Student: The target is an LRR domain containing protein from Cannabaceae. How can an antibody grip a site where a row of glutamates lies beside aromatic and aliphatic side chains?

Target sequence: MLHIGGQIPTFTRLTDEPLKHIKYLPNSTYIHLYQAYDGEQQHFEEDGFQTLKELLLGKLDGLKVVKIDRGALQLLEEFEVEDCLLMQEIPSNIEQLPSLKSLQIKDMPREFMAGLQPNTGSNYSKIKHITSVAIQ

Starting heavy and light variable domains: VH: EVQLQQFGAELVKPGASVKISCKASGYISLADYIDWVKQSHGKSLEWIGDIFFRRGETVYNQKFKGKATLTVDKSSSTAYMELRSLTSEDTAIYYCARRHFWRMDHWGQGTSVTVSS VL: DIVMTQSPSSLSVSAGEKVTMSCKSSQSLYISELKLNFLAWYQQKPGQPPKLLISGASDRYSGVPDRFTGSGSGTDFTLTISSVQAEDLAVYYCQNEIPGSITFGAGTKLELK

This is the structural model for those sequences.
């Protein structure tokens, strides 16, 4: 399921790079993907997605990695990830997102969750600047 | 997880309106809707409509357009349904349910609305 | 509207028996973009709200015992309880899960002999 820009949800399954086709929607303010992708990588290309404020990645059974290039997602305020059982760590460049103020994490793998623990998590420094972090 | 609280009973007169509440507690996702469902005594479930929690966008079952109005107050995490021009046919239990994408996975206990003279 | 037809209207069984109940939709619930049938099953006990058992025709919801199995595709769906227990006595509803067009079946009542 794909929900874009305040529109009624559409039933679109994206293949190898699901947001590759969505990048031609420059006025999109939110993208919610749920069971809509079976590929291993989601790539937010350099300077891409300049109007996006909300991103949800849910139950993407094949997804292992989210790659965020420099200058992508500059206005992103809220990021939610849930039930992506092959995704073992948060996106490598998440600390470079200047507008991100809410991170919501639910039902992610043990290694993913362990990496975000204060004091012991290898990835905690990448999210410590975020105003609101909810981990379940 | 998410929990939805509804209050148990409303007794109302024909022709009046009633506004019933559904308070959400716990985590509310970016993709969460509140769906409203009618169950008359001895009858099946009827979908009334839904409301997108974050922005208040609504979709109604055509049967309930003009009967039901759905709203949300984000600051109190409370959804509302107003039923207008009540008749005895509106006597039912009204459930709210949290829908995460297409799954109605958490339901309130229901509010019993009784319309009698 | 998508009409959901459940059969039988009631079942009476002994504890430990296998039960099967049917749900048929007037239109296909399969969405090829998601490779998913938009069909849910609910259990409702007296005085309680419905509880989600199965979503996507066959996806058992968290905490639901594995004796509950959903199957079928397109327009024909089945809920199976492999070994009925006393706590399974309820009315079972199927639901078209397609957002904006949600409809429910009339229910199948499960009773213990």
């Amino acid at each position: 399921m794909l929900h874009i820009g305040g529109q009624i949800p559409t039933f679109t399954r994206l293949t190898d790079e699901p947001l590759k086709h969505i990048k031609y929607l420059p006025n999109s303010t939110y993208i919610h993907l749920y069971q809509a992708y079976d590929g291993e990588q989601q790539h937010f290309e350099e300077d891409g997605f300049q109007t996006l404020k909300e991103l949800l990645l849910g139950k993407l059974d094949g997804l292992k990695v989210v790659k965020i290039d420099r200058g992508a997602l500059q206005l992103l305020e809220e990021f939610e990830v849930e039930d992506c059982l092959l995704m073992q760590e948060i996106p490598s460049n998440i600390e470079q997102l200047p507008s991100l103020k809410s991170l919501q994490i639910k039902d992610m793998p043990r290694e993913f969750m362990a990496g975000l623990q204060p004091n012991t998590g290898s990835n905690y420094s990448k999210i410590k600047h975020i105003t609101s972090v909810a981990i379940q | 997880e998410v929990q939805l609280q509804q209050f148990g009973a409303e007794l109302v007169k024909p022709g009046a309106s009633v506004k019933i509440s559904c308070k959400a507690s716990g985590y509310i996702s970016l993709a969460d809707y509140i769906d409203w469902v009618k169950q008359s005594h001895g009858k099946s479930l009827e979908w009334i409509g839904d409301i997108f929690f974050r922005r208040g966008e609504t979709v109604y079952n055509q049967k309930f357009k003009g009967k039901a109005t759905l709203t949300v107050d984000k600051s109190s995490s409370t959804a509302y349904m107003e039923l207008r021009s009540l008749t005895s046919e509106d006597t039912a239990i009204y459930y709210c349910a949290r829908r995460h994408f297409w799954r109605m996975d958490h339901w309130g206990q229901g509010t019993s609305v009784t319309v009698s003279s | 509207d998508i009409v959901m037809t459940q059969s039988p209207s009631s079942l009476s069984v002994s504890a430990g028996e296998k039960v099967t109940m049917s749900c048929k939709s007037s239109q296909s619930l399969y969405i090829s973009e998601l490779k998913l049938n938009f069909l849910a099953w609910y259990q409702q006990k007296p005085g309680q709200p419905p509880k989600l058992l199965i979503s996507g025709a066959s996806d058992r919801y968290s905490g639901v015992p594995d004796r509950f199995t959903g199957s079928g595709s397109g327009t024909d769906f089945t809920l199976t309880i492999s070994s009925v227990q006393a706590e399974d006595l309820a009315v079972y509803y199927c639901q078209n899960e397609i957002p904006g067009s949600i409809t429910f079946g009339a229910g199948t009542k499960l009773e213990l002999k």

Tutor: It has to cover the nonpolar surface while giving polar partners to any charges it buries. All structures and binding effects here are computed, not measured. Numbering is sequential along each chain, and each variant is compared with the parent sequence, the best design so far.

Student: Does light L34V bind more tightly than the parent sequence?

Tutor: No, about as tightly, in the prediction. Leucine rests against target M1, F11, Q35 and A36, while the shorter valine only grazes that area. Those contacts seem dispensable, and the parent sequence stays.

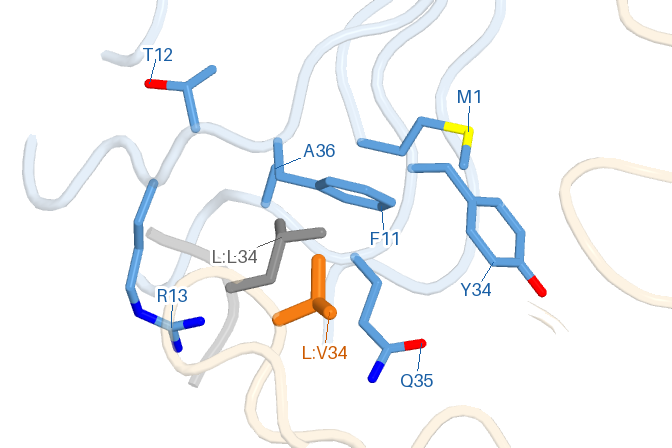
Light L34V near target M1, F11 and Q35, with the old side chain gray, the new one orange and target residues blue. In every panel, a dashed line is a polar contact in that particular model; the text counts only contacts that most of the models share.

Student: Do heavy Y27W and F101D weaken binding?

Tutor: Yes, predicted binding falls sharply. Heavy Y27 hydrogen-bonds to target E80 and Q104, and heavy F101 covers target M1, H32, Y34 and L56. The variant has no reliable pose. Burying aspartate on that largely nonpolar patch is plausibly costly, but tryptophan also lacks tyrosine's hydroxyl.

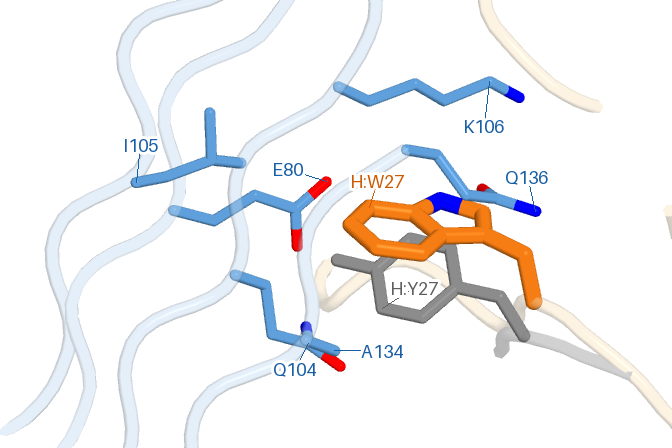
Heavy Y27W near target E80, Q104 and Q136.

Student: Do heavy L30I and F101Y gain or lose affinity?

Tutor: They lose predicted affinity. Isoleucine keeps the backbone hydrogen bond to target E80 but trades target E54 and E78 for H32. Tyrosine bonds to target E82 and leaves H32. Either change may disturb the fit despite the added bond.

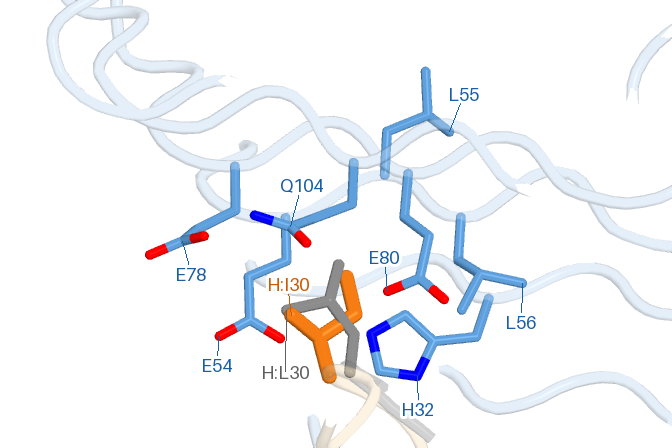
Heavy L30I near target H32, L56 and E80.

Student: Are heavy Y33H and R54K favourable?

Tutor: Yes, they are predicted to help, and this becomes the parent sequence. Lysine keeps arginine's salt bridges to target E54 and E78 and lies closer against E54. Tyrosine only brushes target H3 and P9, and histidine makes no lasting contact. Neither change can be credited alone.

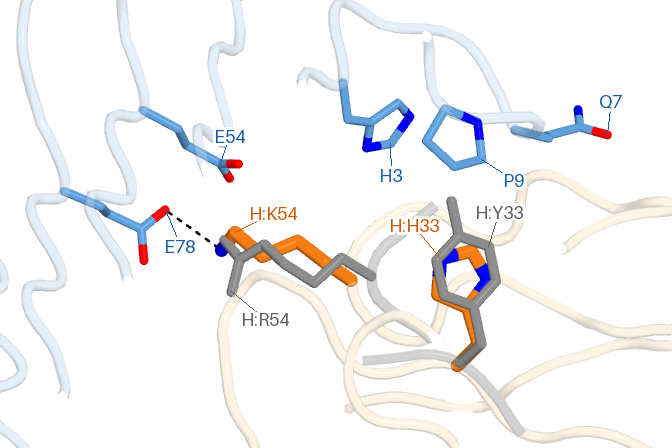
Heavy R54K and Y33H with target E54, E78, H3 and P9.

Student: Does light F38L bind more tightly?

Tutor: Yes, it is predicted to, and it is carried forward. Both side chains touch target F11, so an aromatic partner appears unnecessary here. Heavy R103 also settles against target Y34, while light K35 approaches the like-charged target R13. The smaller leucine may fit better, though the contacts don't clearly explain the gain.

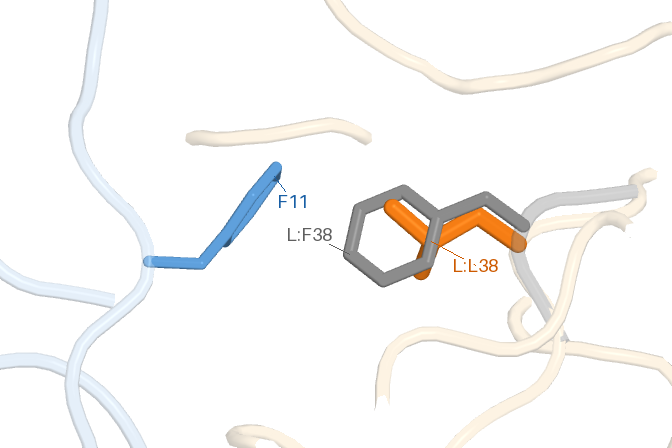
Light F38L beside target F11.

Student: Do heavy I28V and V59L with light P99L weaken binding?

Tutor: Yes, greatly, in the model. Heavy position 28 skims target Q104 either way, heavy position 59 loses target I8, and light position 99 shifts from target P9 to M1. These modest shifts hardly explain the drop, though removing proline may loosen its loop.

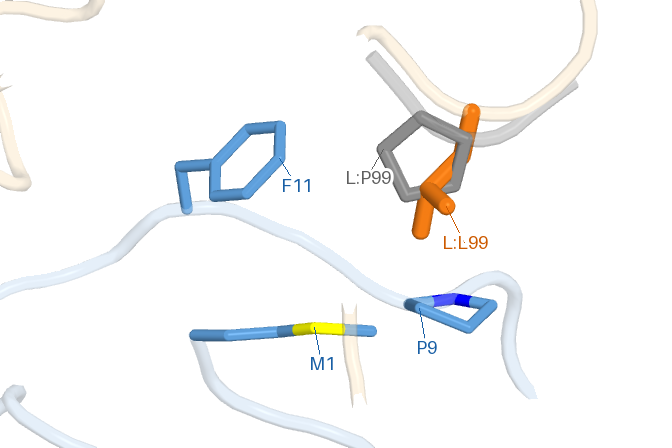
Light P99L near target M1, P9 and F11.

Student: Do heavy Y27S and R55L with light L34V gain or lose affinity?

Tutor: They lose computed affinity. Serine gives up the ring's close contact with target A134 and Q136. Leucine at heavy 55 still touches target Y30 but cannot form the salt bridge to E54. Light L34V looks neutral alone in the starting design, so the heavy changes are the likelier causes.

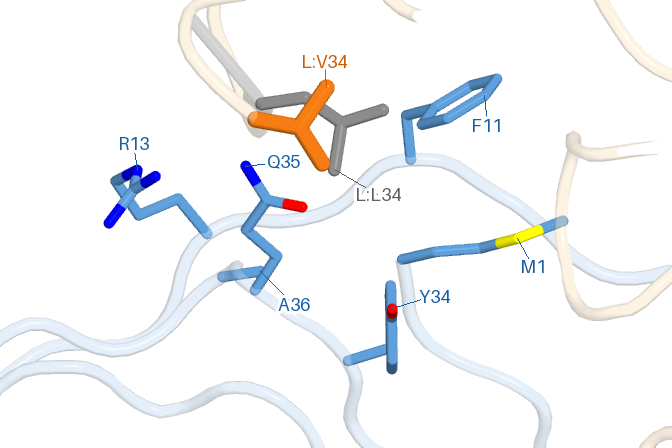
Light L34V near target M1, F11 and Q35.

Student: Is heavy K54N favourable?

Tutor: No, it is predicted to be unfavourable. Salt bridges to target E54 and E78 give way to a hydrogen bond to E54. Heavy F52 and E57 gain contact with target Y30, but in this setting that apparently fails to repay the lost charge pairing.

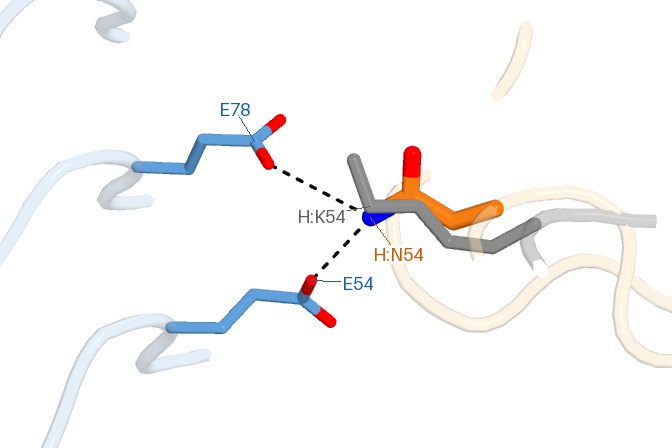
Heavy K54N beside target E54 and E78.

Student: Does the variant with light L36F and P99S bind more tightly?

Tutor: No, less tightly, as modelled. Phenylalanine makes fuller contact with target Q35 than leucine does, but serine loses proline's contact with target P9. The loss of that rigid ring may outweigh the added surface.

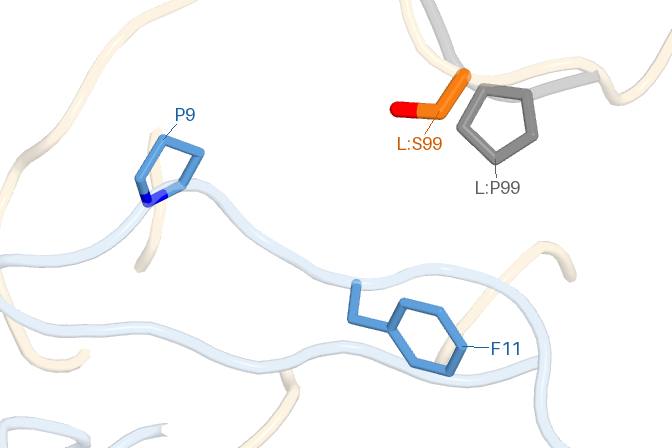
Light P99S near target P9 and F11.

Student: Do heavy S29R with light L36V and P99T weaken binding?

Tutor: Yes, they are predicted to. Arginine replaces serine's hydrogen bond to target E80 with salt bridges to E80 and E82, but sits near the positive target K106. Valine, like leucine, only brushes target Q35, and threonine loses target P9. Repulsion or the missing proline could offset the new bridges.

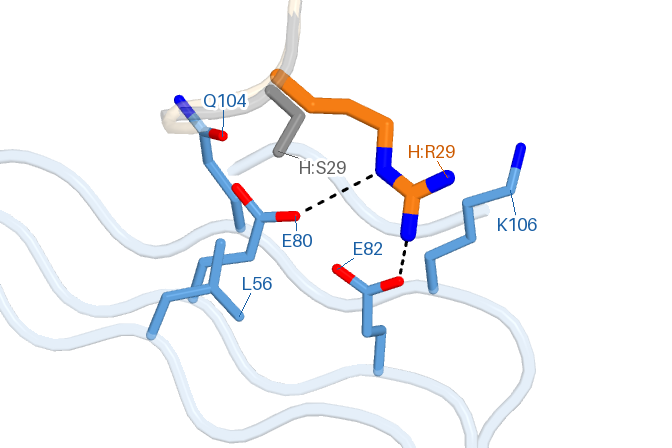
Heavy S29R among target E80, E82 and K106.

Student: Do heavy K54G and R103I gain or lose affinity?

Tutor: They lose predicted affinity. Glycine has no side chain to pair with target E54 and E78, and isoleucine gives up arginine's hydrogen bond and contact with target Y34. Both losses probably contribute.

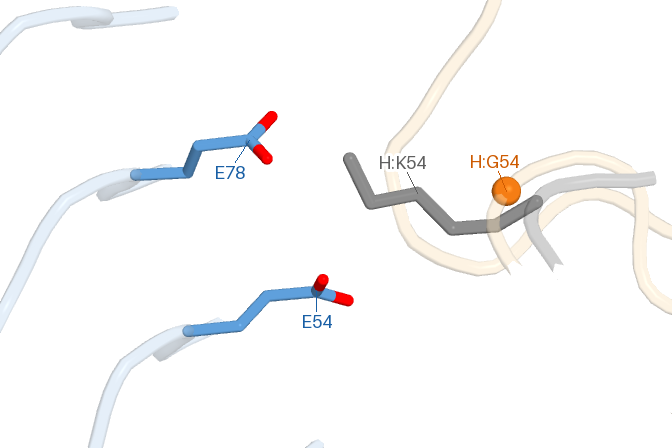
Heavy K54G near target E54 and E78.

Student: Are heavy W102Y and light K35G favourable?

Tutor: No, the prediction is unfavourable. Tyrosine keeps target Y34 and hydrogen-bonds to Q35, but lacks tryptophan's reach to M1. Glycine removes a positive charge near target R13, along with most of that contact. Lost surface or a floppier loop may cancel any electrostatic relief.

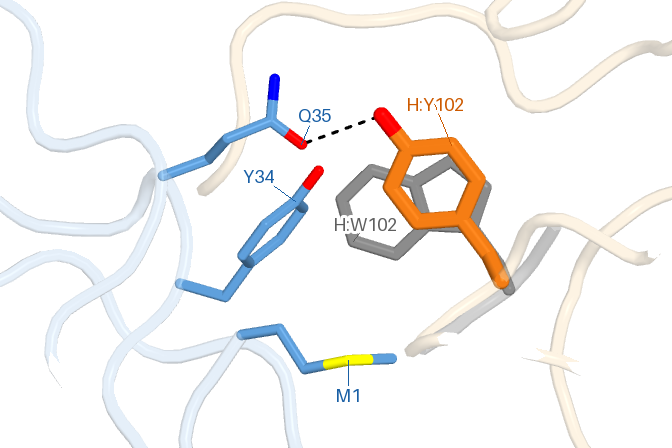
Heavy W102Y near target M1, Y34 and Q35.

Student: Does the variant with heavy F52W and K54N and light E97Q bind more tightly?

Tutor: Yes, more tightly in the prediction, and it becomes the parent sequence. Phenylalanine touches target H3, whereas tryptophan spans H3, Y30, H32 and E54. Asparagine replaces lysine's salt bridges with hydrogen bonds to both target E54 and E78. Light position 97 has no lasting contact either way. Since heavy K54N alone is unfavourable, the gain presumably depends on its companions, most plausibly the broader ring.

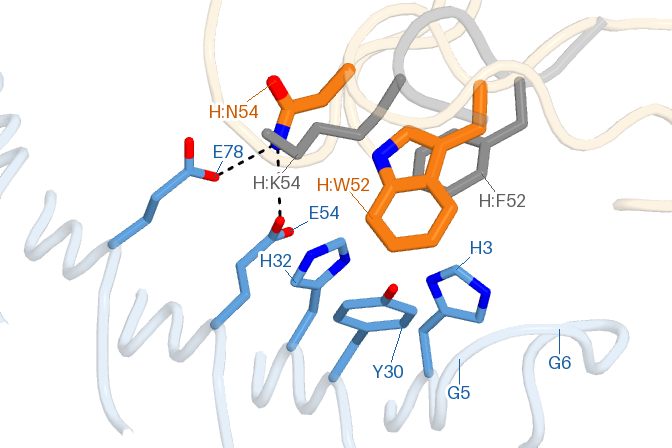
Heavy F52W and K54N with target H3, Y30, H32, E54 and E78.

Student: Do heavy L30E and A31Q with light L38F weaken binding?

Tutor: Yes, predicted binding is far weaker, and no dependable pose emerges. Heavy L30 lies against target E54, E78, F79, E80 and Q104, so glutamate there would probably be repelled. Glutamine may crowd target H32, which heavy A31 touches, and light L38F undoes a favourable change beside target F11.

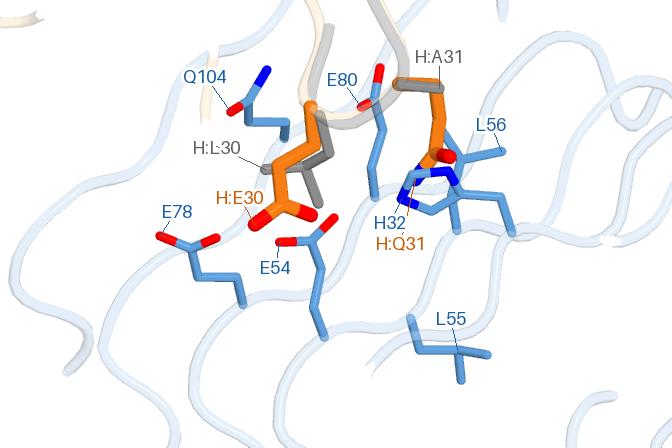
Heavy L30E and A31Q laid onto the parent pose, near target H32, E54, E78 and E80.

Student: Does light L34Y gain or lose affinity?

Tutor: Neither; predicted affinity is about the same, so the parent sequence stays. Leucine touches target F11, while tyrosine touches M1 instead. Light L38 also loses target F11, and heavy W52 loses target H3. As with valine, this position seems tolerant.

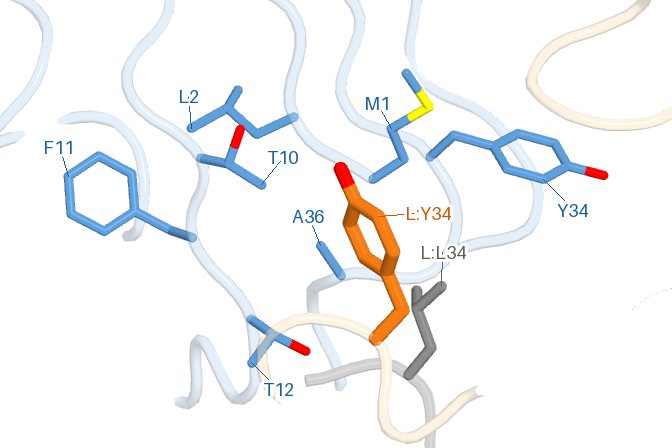
Light L34Y near target M1 and F11.

Student: Which design is best overall?

Tutor: The one carrying heavy Y33H, F52W and R54N with light F38L and E97Q. It has a confidently modelled interface and is predicted to bind far better than the starting design.

Final sequence: VH: EVQLQQFGAELVKPGASVKISCKASGYISLADHIDWVKQSHGKSLEWIGDIWFNRGETVYNQKFKGKATLTVDKSSSTAYMELRSLTSEDTAIYYCARRHFWRMDHWGQGTSVTVSS VL: DIVMTQSPSSLSVSAGEKVTMSCKSSQSLYISELKLNLLAWYQQKPGQPPKLLISGASDRYSGVPDRFTGSGSGTDFTLTISSVQAEDLAVYYCQNQIPGSITFGAGTKLELK

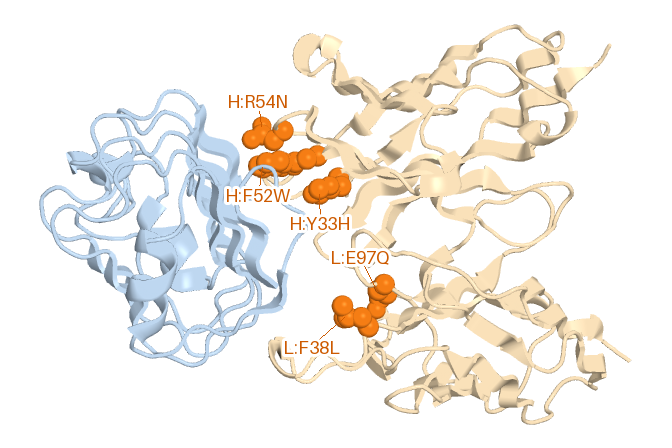
The whole final complex, with the target pale blue, the binder pale orange and side chains that differ from the start as orange spheres.

Student: What does this target want from a binder?

Tutor: At target E54, E78, E80 and E82, the predictions favor hydrogen-bond donors and well-placed positive charge: heavy Y27, S29, N54, R55 and H100, with heavy L30 lying across the glutamates. Heavy 54 does better as lysine on its own, but asparagine serves in the design with heavy W52.

They favor broad aromatics at heavy 52, 101 and 102 over target M1, H3, Y30, H32 and Y34, with heavy R103 bonding to Y34. Near target F11 they favor leucine at light 38 and proline at light 99, while light 34 accepts several sizes.

They discourage acids at heavy 30 or 101, replacing light P99, and stripping polar partners from the glutamates, although most of that evidence comes from combined changes. An extra salt bridge near target K106 is no guarantee of better predicted binding.